A tryptophan on a helix, surrounded by small residues and acidic side chains, is the landmark of this binding site on the target, an addiction module component from Cytophagales. The binder is a nanobody. Every structure here is a computed model of the two proteins together, and every outcome is a prediction from such models, not a measurement.

Target sequence: MSAEKMEQALINAKDKLTKLNIEEQLVSEIEWCLGSYTHDHNPAGLYEKGEQAKTALESYKKDNPRKVSKKLLDDLSKALKAQ

Starting nanobody: EVQLVESGGGLVQPGGSLRLSCAASGFTFDEYFMYWVRQAPGKGLEWVASISRDGDRKYYVDSVKGRFTISRDNAKKSLYLQMNSLRAEDTAVYYCARFNFSNMQSYSAEAFFGYRGQGTLVTVSS

The predicted pose of the binder on its target:
């Protein structure tokens, strides 16, 4: 349940990072962790990468408030907090 | 070289408690998330808990929430798992682990937790 919420929030965060063309290395790491969850049911990396994605998107939003929605960040925060 | 040494396992009755410890060396301990993983007899590696670099964020598999507490002491380079209300299904070898992002070509838990110790056996038996 909580891992599925983290997965969805992290997919959305990855898509936004890709669209903004930022954090290329983090995007690659997120994709690997999502693959591991899907393929091997290993959710551990989702939480570590979720925190990194949140930090990156919060920093970007500070200078670009209309490019990163509040909902995206709230969904990330809720998924991380659900633990 | 990265070294992780687990201790504190043993035989305990259902409902009992154990505290596992892990001594880390060979890397900058406070720069990494740390993990407890376990392997029940005849099963693969299963993630149990994670803790952020400074210890402020803790994550648990659903089956251990409310019973297990992960913690760390960065000054001592040590990781801990307090296990309360133990159940037979918690029987496993427990490993202290660190993610290995150097090998992103395998999705297996063994690749993810490529840095882990010898493990410490926890047996929960009535």
């Amino acid at each position: 349940m909580s891992a599925e919420k983290m997965e969805q929030a992290l997919i959305n965060a990855k898509d936004k990072l890709t669209k903004l063309n930022i954090e290329e290395q983090l995007v690659s790491e997120i994709e690997w962790c999502l693959g591991s969850y899907t393929h091997d049911h290993n959710p551990a990396g989702l939480y570590e990468k979720g925190e990194q994605a949140k930090t990156a998107l919060e920093s970007y939003k500070k200078d670009n408030p209309r490019k990163v929605s509040k909902k995206l960040l709230d969904d990330l925060s809720k998924a991380l907090k659900a633990q | 070289e990265v070294q992780l040494v687990e201790s504190g396992g043993g035989l305990v009755q259902p409902g009992g408690s154990l505290r596992l410890s892990c001594a880390a060396s060979g890397f900058t301990f406070d720069e990494y998330f740390m993990y407890w993983v376990r392997q029940a007899p005849g099963k693969g590696l299963e993630w149990v808990a994670s803790i952020s670099r400074d210890g402020d964020r803790k994550y648990y598999v659903d089956s251990v929430k409310g019973r297990f507490t992960i913690s760390r002491d960065n000054a001592k380079k040590s990781l801990y798992l307090q296990m309360n209300s133990l159940r037979a299904e918690d029987t496993a070898v427990y490993y202290c682990a660190r993610f290995n992002f150097s090998n992103m070509q395998s999705y297996s838990a063994e690749a993810f937790f490529g840095y882990r110790g010898q493990g410490t056996l926890v047996t929960v038996s009535s």

Residues are numbered sequentially along each chain, not by an antibody scheme. The nanobody's CDR3 loop gathers around that tryptophan, Trp32, while CDR1, CDR2 and the framework meet the target helix bearing Ala44, Tyr47, Glu48 and Glu51. Each round mutates the best design so far and is compared with it.

Does Ser108Gln in CDR3 hurt the nanobody's predicted binding? No, it is essentially unchanged. Serine only grazes the target's Asp40, and the longer glutamine does no more, so the extra reach appears to buy nothing. The starting design stays.

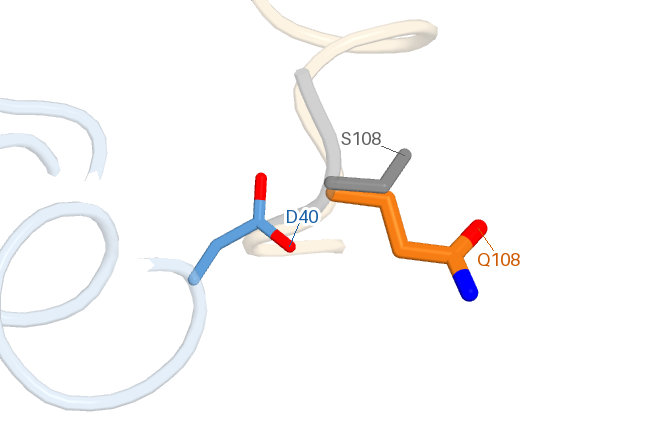
Ser108Gln beside the target's Asp40, with the old side chain in gray, the new one in orange and the target residue in blue. Throughout, dashed lines are the polar contacts of just the one model drawn; a bond that most other predictions lack is treated as absent in the text.

Is it true that Arg57Ser in CDR2 would leave modelled binding unaffected? No, binding is predicted to rise. Arginine rests against the target's Glu51 but brings its positive charge close to the target's Lys54. Serine hydrogen-bonds to Glu51 and carries no charge, so relief from repulsion is a likely reason for the gain. CDR3 also adjusts: Phe99 reaches the target's Trp32, and Phe112 trades the target's Ser36 for Ala44 and Gly45. Ser57 is carried forward.

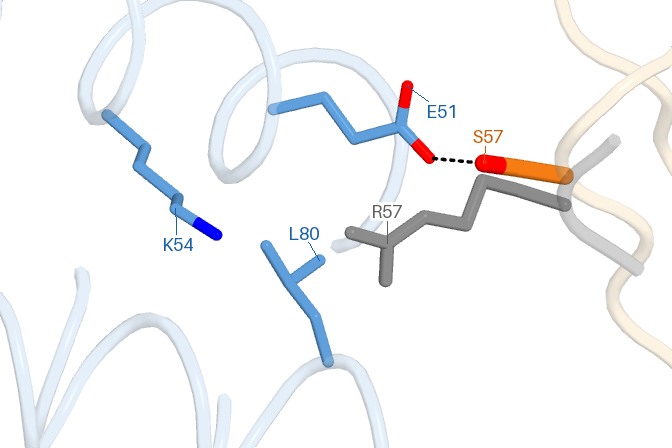
Arg57Ser with the target's Glu51, Lys54 and Leu80.

What is the predicted effect of the CDR3 mutations Asn103Asp, Gln105Ser and Ala109Thr? Positive. Position 103 only brushes the target's Trp32 with either side chain, and position 105 has no lasting target contact before or after. Thr109 keeps alanine's backbone hydrogen bond to the target's Asp40, adds one through its hydroxyl, and leans on the target's Asn42. That is the clearest structural change, but this round cannot separate the contributions. All three mutations are kept.

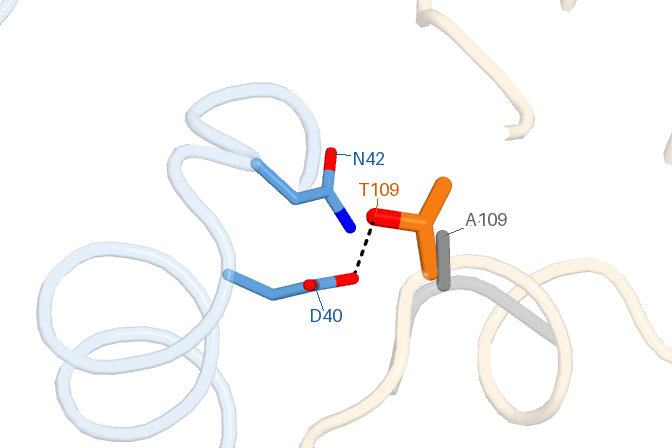
Ala109Thr with the target's Asp40 and Asn42.

Is predicted binding lost with Ser52Tyr and Tyr59Phe in CDR2, together with Tyr107Val in CDR3? Yes, it declines steeply. Tyr52 presses on the target's Glu51, which serine hardly reaches. Phe59 still meets the target's Tyr47 and Leu80 but loses Glu51 and Gln83, and the hydrogen bonds to Glu51 from binder positions 57 and 59 both vanish. Val107 keeps tyrosine's contacts with the target's Trp32, Gly35, Ser36 and His39. The disruption around Glu51 is a plausible cause, though no mutation is isolated. None is kept.

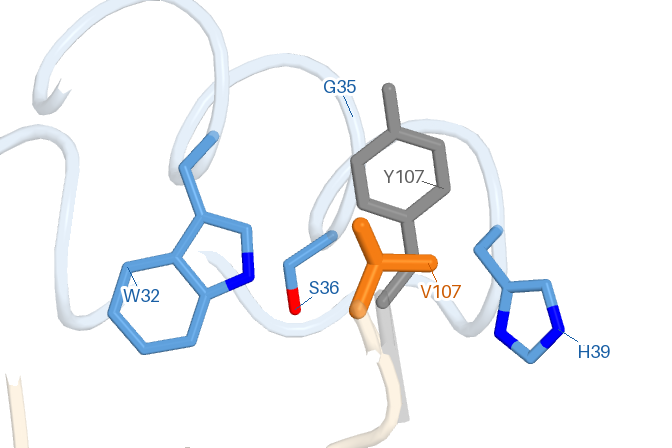
Tyr107Val with the target's Trp32, Gly35, Ser36 and His39.

Does the Phe101Pro variant retain less predicted affinity than the best design so far? No, it retains about the same. This CDR3 phenylalanine lies against the target's Glu29, Trp32 and Lys49, whereas proline keeps only Glu29. The contacts do not explain why that loss is tolerated, although proline's rigidity might compensate. Phe101 stays.

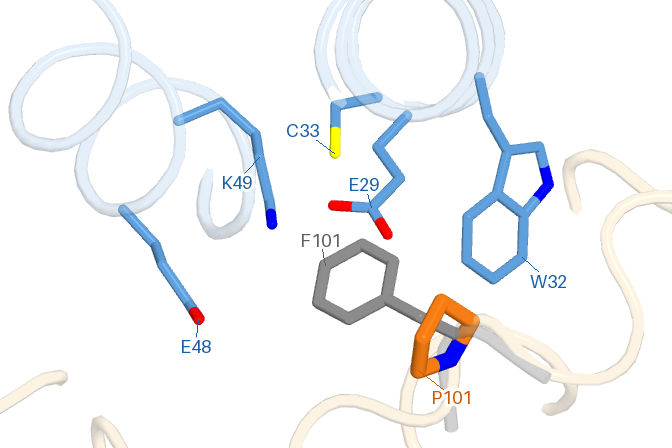
Phe101Pro with the target's Glu29, Trp32, Cys33, Glu48 and Lys49.

Does Phe99Thr in CDR3 hurt computed binding? No, it helps greatly. Phenylalanine covers the target's Ala44, Gly45 and Glu48, while threonine merely skims Glu48. Yet the binder's Phe101 now reaches Glu48, and its Phe113 settles against Ala44. The bulky ring may have been crowding its neighbours, so that giving up direct contacts lets the whole loop sit better. Thr99 joins the best design so far.

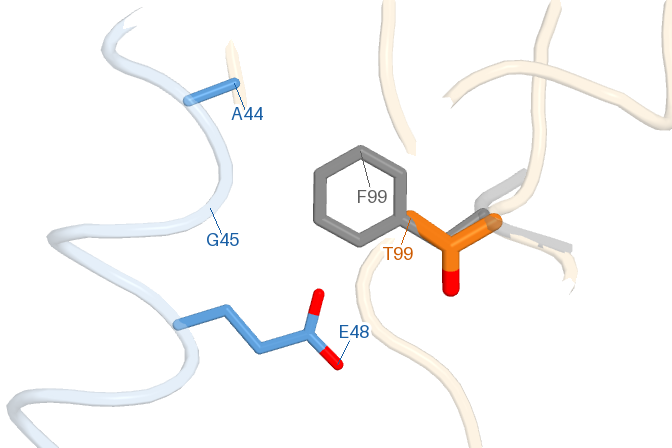
Phe99Thr with the target's Ala44, Gly45 and Glu48.

Would Thr99Leu, at the same position, leave predicted binding unaffected? No, it would drop. Leucine makes only glancing contact with the target's Gly45 and Glu48. The binder's Phe112 picks up the target's Ser36, but its Phe101 loses Glu48 again. With both leucine and phenylalanine behind threonine, this position seems to prefer a smaller, more polar side chain. Thr99 remains.

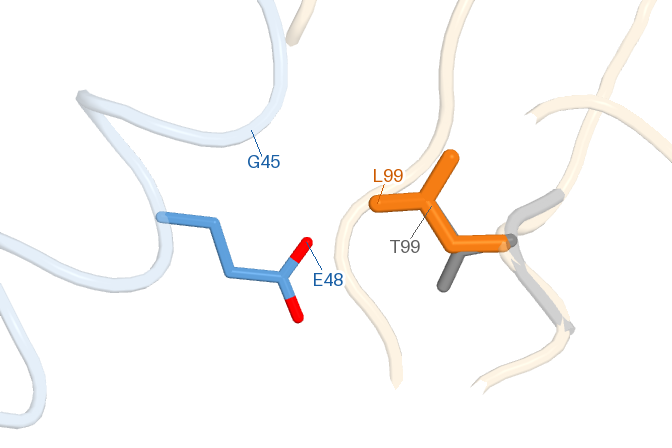
Thr99Leu with the target's Gly45 and Glu48.

What does Thr109Ile in CDR3 do to modelled binding? Little. Isoleucine keeps the backbone hydrogen bond to the target's Asp40 and the contact with its Asn42. Having no hydroxyl, it simply rests against Asp40 where threonine's side chain forms a hydrogen bond. That bond therefore seems dispensable, or at least replaceable by nonpolar contact. Thr109 stays.

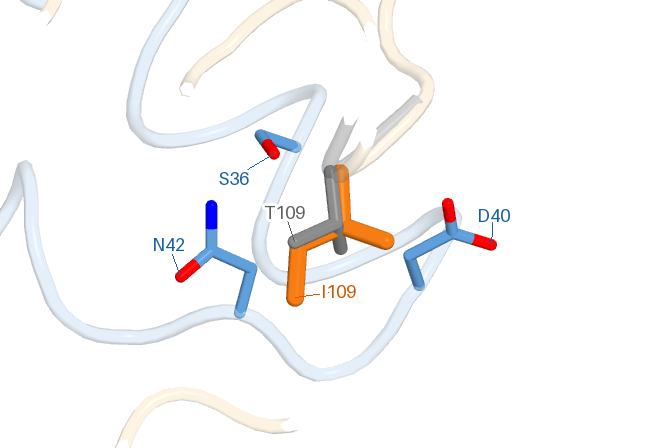
Thr109Ile with the target's Ser36, Asp40 and Asn42.

Is computed binding lost with Phe101Asn? Yes, it declines. In the best design so far, this CDR3 ring spans the target's Glu29, Trp32, Cys33, Glu48 and Lys49. Asparagine offers only a hydrogen bond to Glu29, apparently a poor exchange for that broad surface. Proline's neutral result comes from a design with Phe99, where the ring at 101 has less contact to lose. Phe101 is retained.

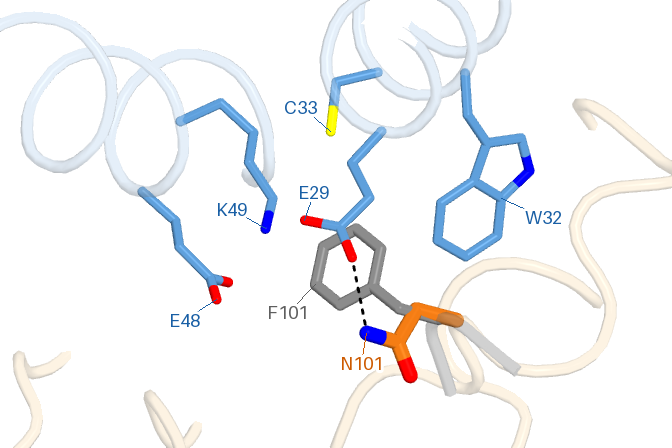
Phe101Asn with the target's Glu29, Trp32, Cys33, Glu48 and Lys49.

Does the Tyr59Asn variant hold less predicted affinity than the best design so far? Yes, it holds less. This CDR2 tyrosine lies along the target's Tyr47, Glu51, Leu80 and Gln83, and hydrogen-bonds to Glu51. Asparagine touches only Tyr47. It can form hydrogen bonds too, but is probably too short to put a polar group where tyrosine does. Tyr59 stays.

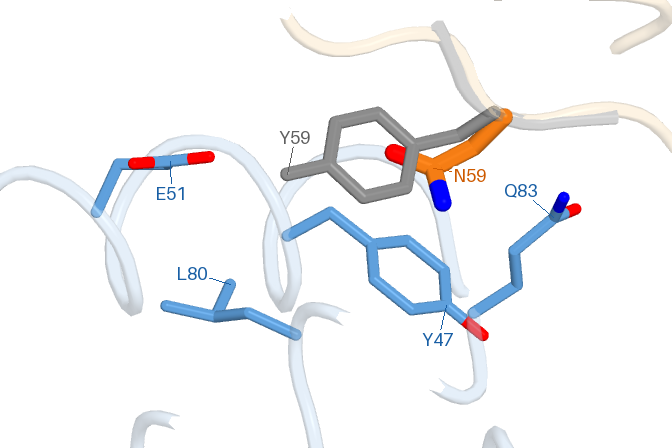
Tyr59Asn with the target's Tyr47, Glu51, Leu80 and Gln83.

Does Phe112Leu in CDR3 hurt predicted binding? Yes, badly. Phenylalanine bridges two target helices, touching Trp32 and Cys33 on one and Ala44 and Gly45 on the other. Leucine keeps only Trp32. The binder's Phe101 also loses the target's Glu48, and its Thr109 leaves the target's Asn42. Being hydrophobic is apparently not enough here: the broad ring probably fills the space over these small target residues and steadies the loop. Phe112 is kept.

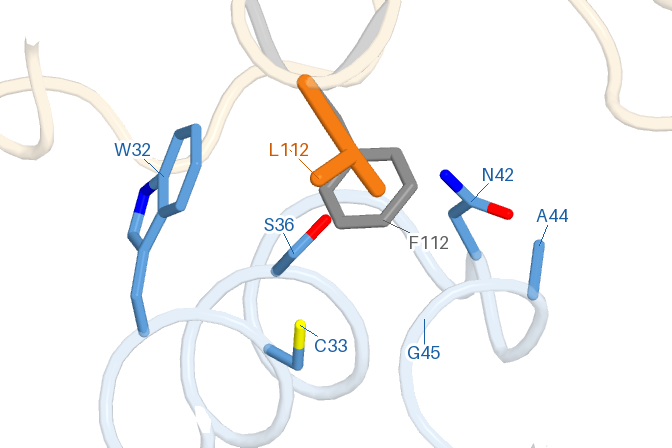
Phe112Leu with the target's Trp32, Cys33, Ser36, Asn42, Ala44 and Gly45.

Is it true that Tyr59Gln in CDR2 would leave modelled binding unaffected? No, it would drop. Although longer than asparagine, glutamine likewise keeps only Tyr47 among tyrosine's target partners. The binder's Trp47 also parts from the target's Tyr47, and Ser57 loses its hydrogen bond to the target's Glu51, while Phe113 gains the target's Asn42. Neither amide seems able to replace a ring tipped with a hydroxyl, and Tyr59 remains.

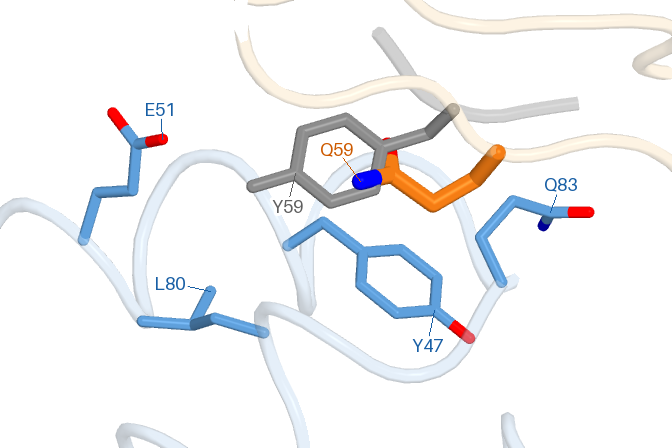
Tyr59Gln with the target's Tyr47, Glu51, Leu80 and Gln83.

What is the effect on predicted binding of Phe101Gln, Thr109Met and Ala111Ile together in CDR3? Strongly negative. Gln101 only brushes the target's Glu29, Trp32, Glu48 and Lys49, where phenylalanine sits firmly. Met109 keeps the target's Asn42 and the backbone bond to its Asp40, but loses the side-chain bond. Position 111 hardly reaches the target's Trp32 either way. Farther off, the binder's Trp47 loses the target's Tyr47, and its Tyr59 no longer rests on the target's Glu51 and Leu80. Removing the ring at 101 may contribute, but the blame cannot be divided. All three are dropped.

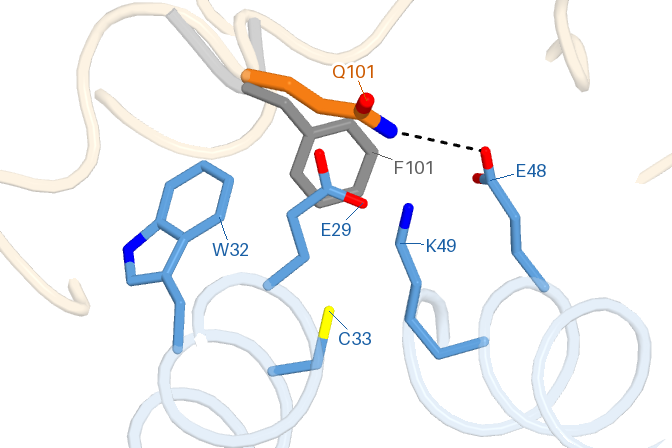
Phe101Gln with the target's Glu29, Trp32, Cys33, Glu48 and Lys49.

Is modelled binding lost with Asn100Pro in CDR3? Yes, it declines sharply. Asparagine has only a faint contact with the target's Trp32, and the proline variant cannot be placed reliably on the target, so contacts offer no explanation. Proline restricts the backbone and removes its amide hydrogen, which could upset the shape of the loop. Asn100 stays.

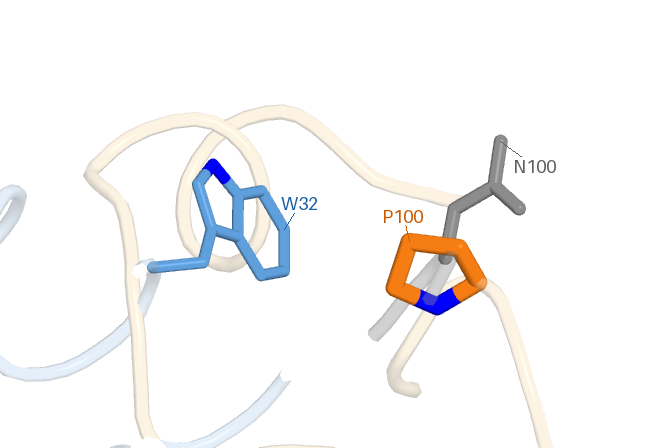
Asn100Pro near the target's Trp32, with the variant laid onto the earlier design's pose.

Does the Ser50Phe variant retain less predicted affinity than the best design so far? Yes, far less. This CDR2 serine scarcely meets the target's Ala44, whereas phenylalanine presses on both Ala44 and Tyr47, the very residues that the binder's Trp47 now loses. Ser57 also gives up its hydrogen bond to the target's Glu51. The binder's Phe33 gains Tyr47 and its Arg53 forms a salt bridge with Glu51, evidently without making up the loss. The new ring seems to displace a well-seated neighbour, and Ser50 remains.

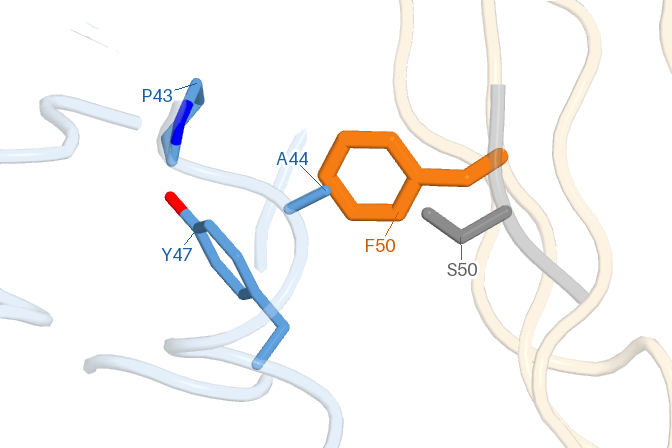
Ser50Phe with the target's Pro43, Ala44 and Tyr47.

Does Phe101Tyr in CDR3 hurt computed binding? No, it is essentially unchanged. Tyrosine preserves the ring's contacts with the target's Glu29, Trp32, Cys33, Glu48 and Lys49, and adds a hydrogen bond to Glu48. That bond may only repay the cost of taking the polar groups away from water. Phe101 stays.

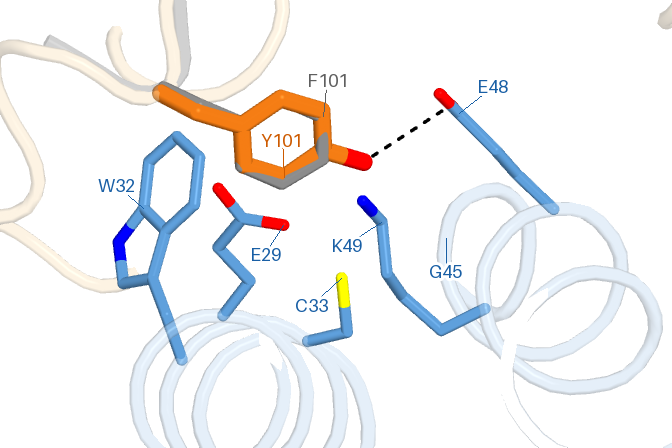
Phe101Tyr with the target's Glu29, Trp32, Cys33, Gly45, Glu48 and Lys49.

The best design overall carries Arg57Ser, Phe99Thr, Asn103Asp, Gln105Ser and Ala109Thr. It is predicted to bind far better than the start, and its interface is modelled with confidence.

Final nanobody: EVQLVESGGGLVQPGGSLRLSCAASGFTFDEYFMYWVRQAPGKGLEWVASISRDGDSKYYVDSVKGRFTISRDNAKKSLYLQMNSLRAEDTAVYYCARTNFSDMSSYSTEAFFGYRGQGTLVTVSS

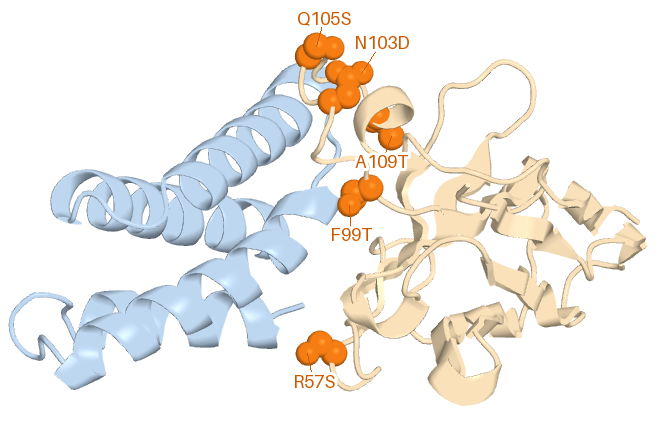
The whole final complex, with the target in pale blue, the binder in pale orange and the side chains that differ from the start as orange spheres.

Against this target, the predictions favor aromatic rings around Trp32 and across the neighbouring helices. The binder's Phe112 bridges those helices far better than leucine. With Thr99 in place, position 101 does equally well with phenylalanine or tyrosine and worse with asparagine. In CDR2, they favor Tyr59 and a small, uncharged Ser57, both hydrogen-bonded to the target's Glu51. Binder position 109 holds the target's Asp40 through its backbone and accepts threonine or isoleucine. The binder's Phe33, Tyr35, Trp47, Met104 and Tyr107 also carry the modelled interface, though none is tested alone.

The predictions also favor leaving those rings room, with threonine at binder position 99 and serine at 50. The changes to avoid are bulk at either of those positions, a positive charge beside the target's Lys54, an amide in place of the binder's Tyr59, and proline at binder position 100.